User: A lone aspartate sits among the basic and hydrophobic residues of this site, on a plasmid stabilization protein from Phyllobacteriaceae. How does the starting nanobody meet it?

Target: MLVVTPRAARDLDDIHSYIAHDDPSAANDVMRRLVKALKMIAERPAIGRQGATGARRHEWSVPGLPYLIPYRVEAERVIILRVFHTARLRPLDWS

Starting nanobody: EVQLVESGGGLVQAGGSLRLSCVASGITIRSSLMAWYRQPPGNERDWVATIVASFTEYADSVKGRFTVSRDNAKNTLYLQMNSLEPEDTATYYCWDSADGIWGQGTLVTVSS

Co-folded model of the target and the binder:
Amino acid sequence: MLVVTPRAARDLDDIHSYIAHDDPSAANDVMRRLVKALKMIAERPAIGRQGATGARRHEWSVPGLPYLIPYRVEAERVIILRVFHTARLRPLDWS
Amino acid sequence: EVQLVESGGGLVQAGGSLRLSCVASGITIRSSLMAWYRQPPGNERDWVATIVASFTEYADSVKGRFTVSRDNAKNTLYLQMNSLEPEDTATYYCWDSADGIWGQGTLVTVSS
């Protein structure tokens, strides 16, 4: 089972809008690949890297895209917490 | 408790249009990955369309003819079906990823 949190849904909308401003076709292709990644995580939640402090916290680096998907596993439910652009996780661009 | 109730099915001639509704209760559809599926008579259930956030995706067989939308205020998912063909005849199901539940389905029959 798969839950997309309001924050993750907003991340997805922001990604789509950002890319679509310059290239609507590319935005749709990126979104299709991200949605495929969400479905794969739901089917096989063990594929993501576990966090050092919790067995229920995972993250998945989307192959071929600069996106990271942190998620939680609770019972039989996968909870998508965010969809991050990996360059935004590197504060050298923000300093 | 999560419940999904489909409506809007019926008999329509080829080339016609229908709009299906799926009213959800017990969840906020804004936060869910939702899908439409269909089961043609005597066949397996096939994927039709997915919506997550504002993004929609369609099976090749319906692309350009079907449109998924949602009304968050009414907690309702829609499937607008245009240019219907006899091959679109099926029971149409709404699906919610959060609880892995299905609606009871609504029958669409497209006559030639």

Reply: All structures and binding outcomes here are computed, and none is measured. Numbering runs sequentially along each chain, with no antibody scheme.

That residue, the target's Asp13, hydrogen-bonds to Ser54 in the binder's CDR2. Nearby, binder Phe55 lies against a target helix. CDR1 and CDR3 make backbone hydrogen bonds with the target's N-terminal strand, at Val4 and Leu2 respectively. Each variant is compared with the incumbent, the best design so far.

User: What does S31R do in CDR1?

Reply: It ranks lower. Ser31 has a backbone hydrogen bond with target Val4. Arginine trades this for a salt bridge to target Asp13, but also approaches the like-charged Arg10. The pose shifts and several hydrophobic contacts change, so the cost is hard to assign.

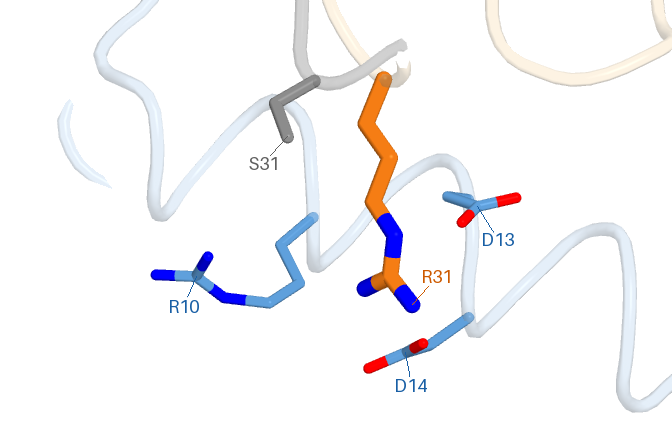
S31R near target Arg10, Asp13 and Asp14, with the old binder laid onto the new pose, the old side chain gray, the new orange and target residues blue. Dashes in these pictures mark polar contacts in a single prediction; a bond that most other predictions lack is treated as absent in the text.

User: And S97F, in CDR3?

Reply: This variant ranks far lower. Ser97 hydrogen-bonds to the backbone of target Leu2 through both its own backbone and its hydroxyl. Phenylalanine keeps the backbone pairing and reaches target Lys39, but has no hydroxyl. Binder Ser31 and Ala98 also lose hydrogen bonds, suggesting that the ring disturbs the fit.

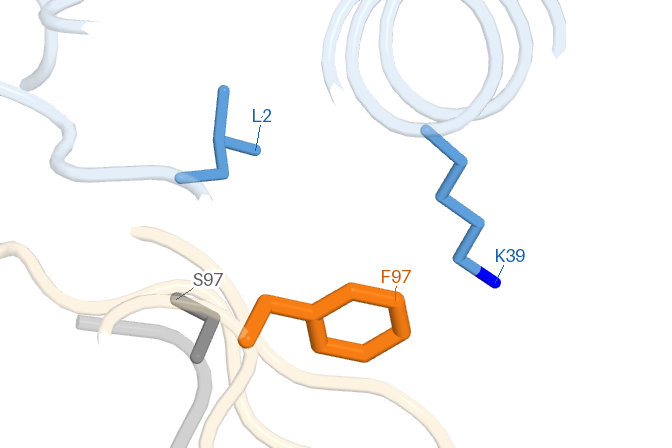
S97F with target Leu2 and Lys39.

User: How does V52M fare in CDR2?

Reply: It is far inferior by the score. Val52 rests against target Val4, while the methionine variant has no reliable predicted placement. A longer, more flexible chain may fit poorly here.

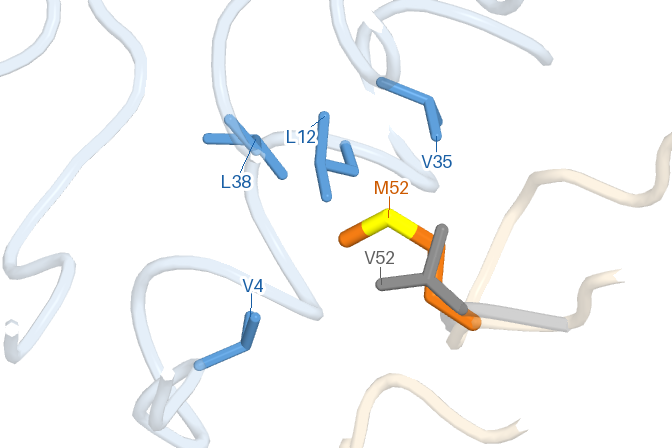
V52M laid onto the incumbent's pose, with target Val4, Leu12, Val35 and Leu38.

User: What about F55I?

Reply: That ranks far lower. Phe55 spreads across target Asn28, Met31, Arg32 and Val35, and with isoleucine the docking becomes uncertain. Both are hydrophobic, so the ring's broad, flat shape probably matters.

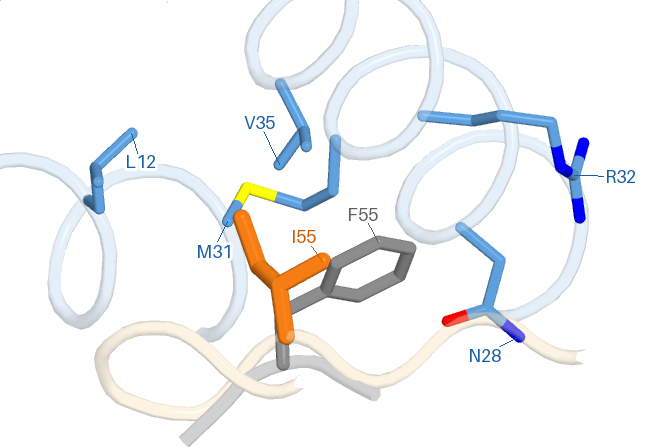
F55I laid onto the incumbent's pose, with target Leu12, Asn28, Met31, Arg32 and Val35.

User: What happens with A53S, also in CDR2?

Reply: By the score it is inferior. Ala53 touches target Ala9, whereas serine hydrogen-bonds to Asp13. The pose moves, and binder Ser31 and Val52 lose hold of target Val4. The new contacts apparently do not repay that rearrangement.

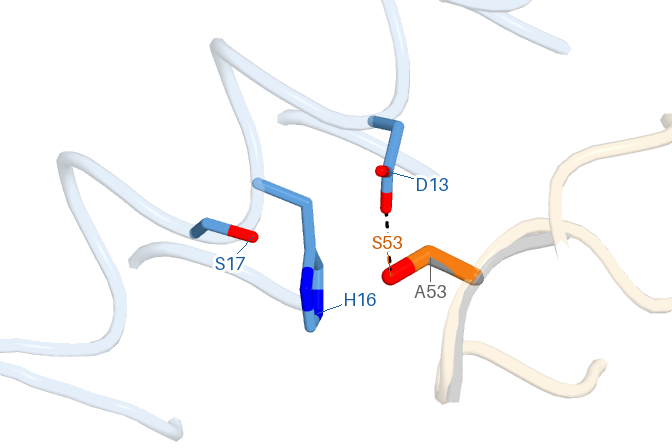
A53S with target Asp13, His16 and Ser17, the old binder laid onto the new pose.

User: Suppose S31I/S54E/S97R go in together?

Reply: The variant ranks far lower and has no dependable pose. The serines it replaces hydrogen-bond to target Val4, Asp13 and Leu2, respectively. Glutamate might repel Asp13, but no single change can be blamed.

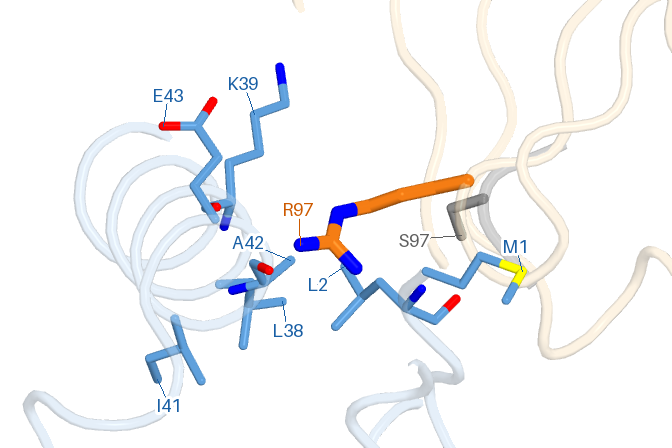
S97R with target Met1, Leu2, Leu38, Lys39, Ile41, Ala42 and Glu43, the variant laid onto the incumbent's pose.

User: How about S97E alone?

Reply: It ranks lower. Glutamate keeps the backbone pairing and side-chain contact with target Leu2, but loses serine's hydroxyl bond. A carboxylate normally cannot donate a hydrogen bond, which may explain the drop.

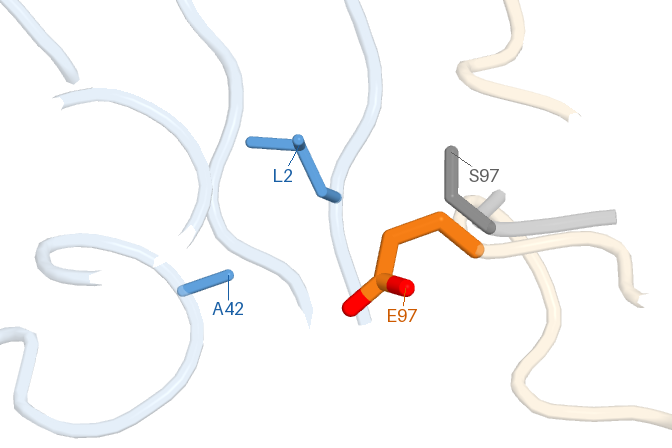
S97E with target Leu2 and Ala42.

User: What comes of S54H/S97L/A98F?

Reply: That combination is far inferior by the score, and its position on the target is unresolved. In the incumbent, Ser54 bonds to target Asp13, while Ser97 and Ala98 pair with target Leu2. Crowding is plausible, since every replacement is larger, but their effects cannot be separated.

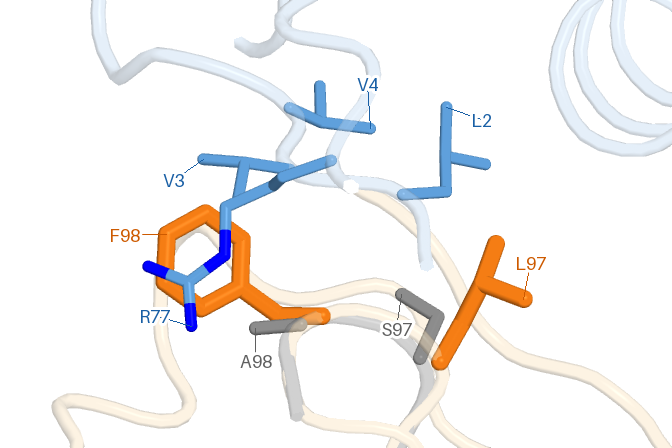
A98F/S97L with target Leu2, Val3, Val4 and Arg77, the variant laid onto the incumbent's pose.

User: Where does A53V land?

Reply: It ranks far lower. Alanine's methyl group sits against target Ala9, and with valine no trustworthy pose emerges. There may be too little room beside this helix for a branched side chain.

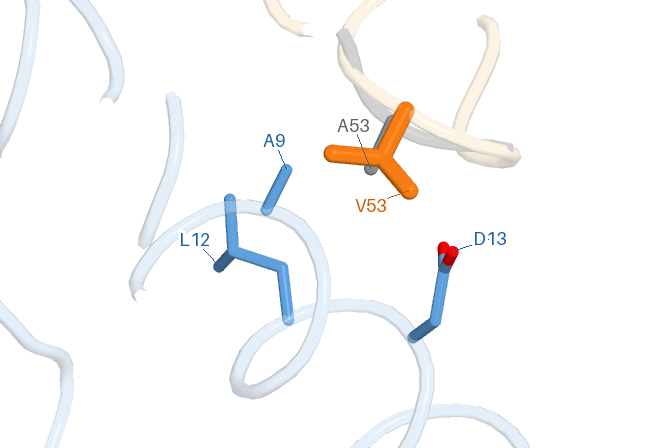
A53V laid onto the incumbent's pose, with target Ala9, Leu12 and Asp13.

User: And S97D?

Reply: The score makes it far inferior. Aspartate only grazes target Met1 and Leu2, losing serine's hydrogen bonds, and binder Ala98 also unpairs from Leu2. A charge held so near the backbone may disrupt the pairing more than glutamate's does.

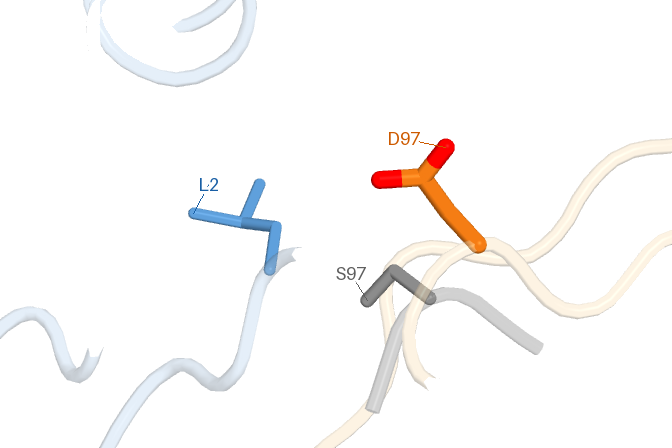
S97D with target Leu2.

User: What does S32N do in CDR1?

Reply: It ranks higher and becomes the incumbent. Ser32 has no stable target contact, but asparagine hydrogen-bonds to the backbone of target Val4, probably because its amide reaches farther. Binder Ser31 now bonds to that backbone through its side chain instead of its main chain.

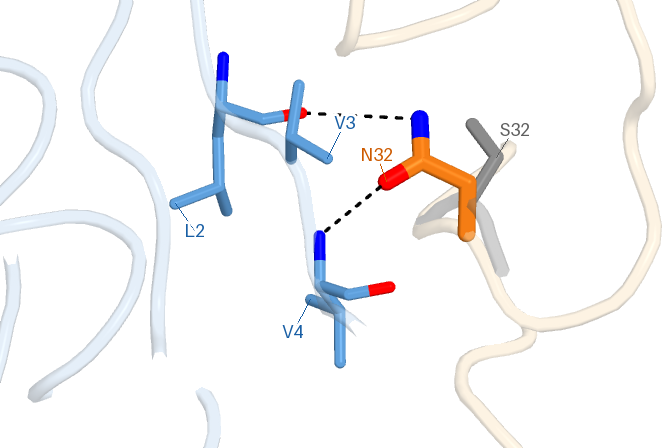
S32N with target Leu2, Val3 and Val4.

User: Then N32T, at the same position?

Reply: Threonine is inferior by the score, so Asn32 stays. It merely brushes target Leu2 and Val4, and both binder positions 31 and 32 lose their bonds to the Val4 backbone. Like serine, it seems too short.

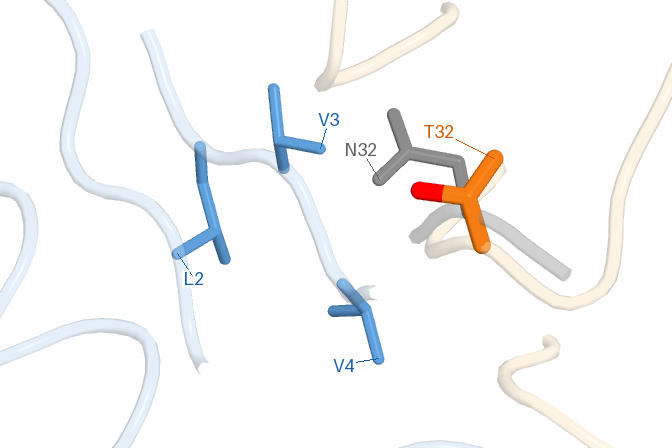
N32T with target Leu2, Val3 and Val4.

User: How does S31R/F55Y/G100Q compare?

Reply: It is superior by the score, and all three changes carry forward. Arg31 gives up serine's bond to target Val4, lying along target Ala9, Arg10 and Asp13 and forming a salt bridge with the last. Tyr55 keeps a ring against target Met31, Arg32 and Val35. In CDR3, where Gly100 hardly reaches target Met1, glutamine contacts Met1 and Val3 and hydrogen-bonds to the Leu2 backbone.

The pose shifts, with binder Ser54 gaining a bond to target His16 and binder Asn32 losing its bond to Val4. No change earns the credit individually, and S31R alone ranks lower in the starting design.

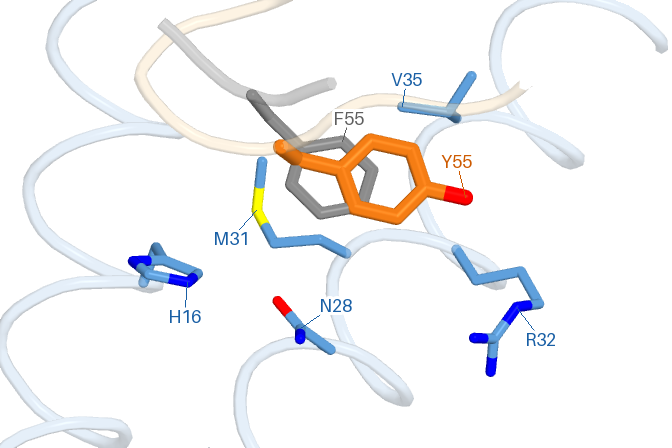
F55Y with target His16, Asn28, Met31, Arg32 and Val35.

User: What is the effect of S97M on this incumbent?

Reply: It ranks far lower. Ser97 now hydrogen-bonds to the backbone of both target Leu2 and Val4. Methionine replaces those bonds with packing against target Leu2, Lys39 and Ala42, the pose moves, and binder Arg31 loses its salt bridge. Again the hydroxyl looks hard to replace.

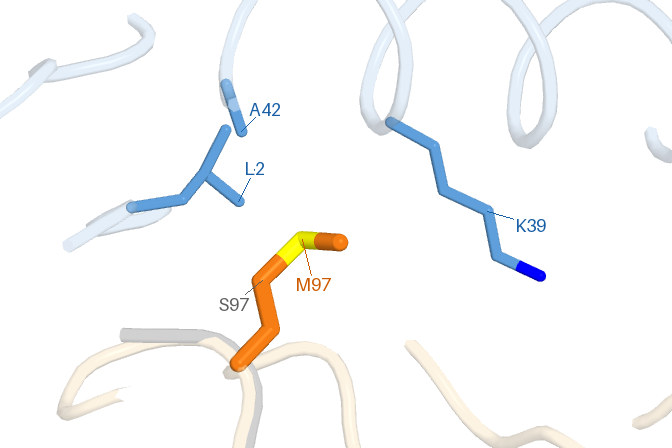
S97M with target Leu2, Lys39 and Ala42, the old binder laid onto the new pose.

User: And L33Y, in CDR1?

Reply: This one is superior by the score and takes over as incumbent. Leu33 touches target Val4, while tyrosine covers both Leu2 and Val4. The wider ring likely buries more of the strand's hydrophobic face.

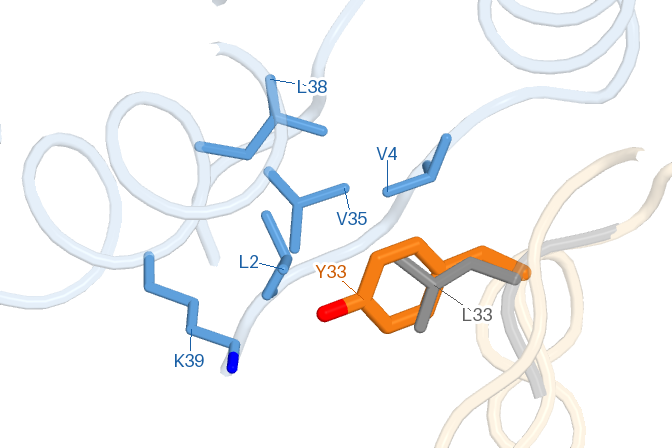
L33Y with target Leu2, Val4, Val35, Leu38 and Lys39.

User: What about A53G/E57D/Q100G?

Reply: Together they rank lower. Ala53 now rests against target Asp13, which glycine scarcely meets. In CDR2, Glu57 has a salt bridge to target Lys39 that the shorter aspartate loses. Gly100 gives up glutamine's packing and its bond to target Leu2. Binder Arg31 gains a salt bridge to target Asp14, but the trimming apparently costs more, with each change's share unknown.

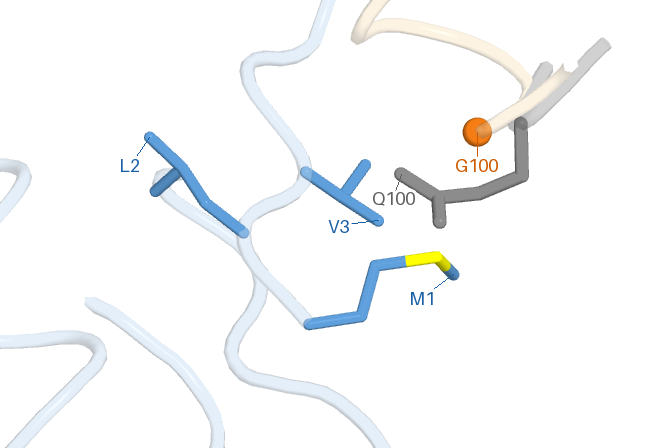
Q100G with target Met1, Leu2 and Val3.

User: How does A53Y do?

Reply: It ranks far lower. Tyrosine lies against target Asp13 just as alanine does, so the contacts do not explain the drop. Limited space would be consistent with the serine and valine results.

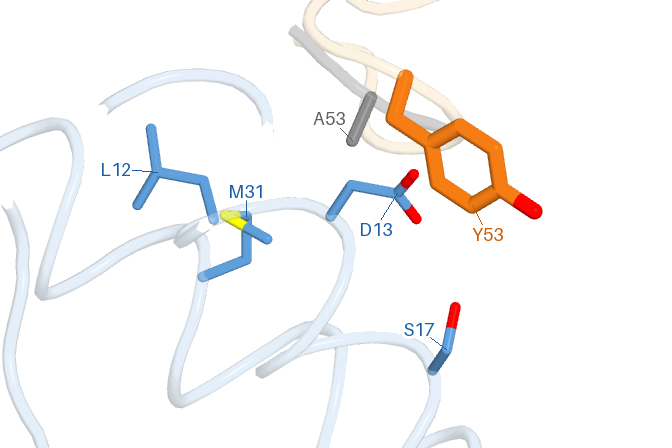
A53Y with target Leu12, Asp13, Ser17 and Met31.

User: Which design is best overall?

Reply: The one carrying S31R/S32N/L33Y/F55Y/G100Q. It ranks far higher than the start, and its interface is predicted with confidence.

Final nanobody: EVQLVESGGGLVQAGGSLRLSCVASGITIRRNYMAWYRQPPGNERDWVATIVASYTEYADSVKGRFTVSRDNAKNTLYLQMNSLEPEDTATYYCWDSADQIWGQGTLVTVSS

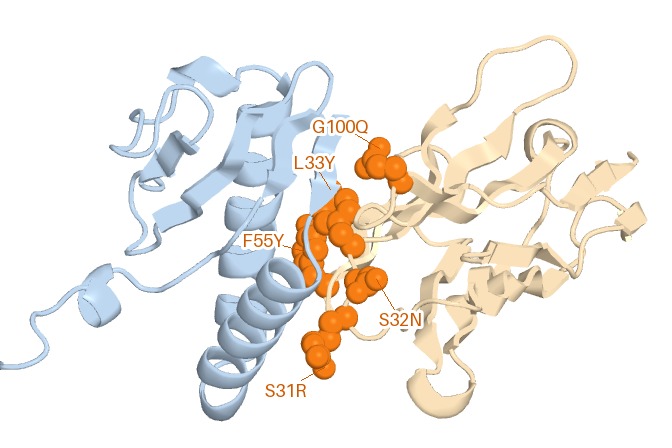
The whole final complex, with the target pale blue, the binder pale orange and side chains that differ from the start as orange spheres.

User: So what does this target want from a binder?

Reply: Along the target's N-terminal strand, the predictions favor hydrogen bonds to the backbone and cover for the hydrophobic side chains. Binder Ser97 bonds to Leu2 and Val4, and Tyr33 covers both. Binder Gln100 adds a bond to Leu2, though it arrives only in combination. Asparagine is favored over serine or threonine at binder position 32, although its own bond does not survive the later shift.

Against the helices, they favor an aromatic ring at binder position 55, across target Asn28, Met31, Arg32 and Val35. Compact Val52 and Ala53 suit the stretch formed by target Ala9, Leu12 and Asp13. Binder Ser54 bonds to target His16 and Glu57 pairs with target Lys39, though neither is tested alone. Binder Arg31 lies along Ala9, Arg10 and Asp13, but its value seems to depend on context, and its salt bridge is not a steady feature of the final model.

The predictions disfavor bulky or acidic replacements for Ser97, anything larger than alanine at 53, methionine at 52 and losing the ring at 55. A new polar contact tends not to help when the surrounding fit is lost in making it.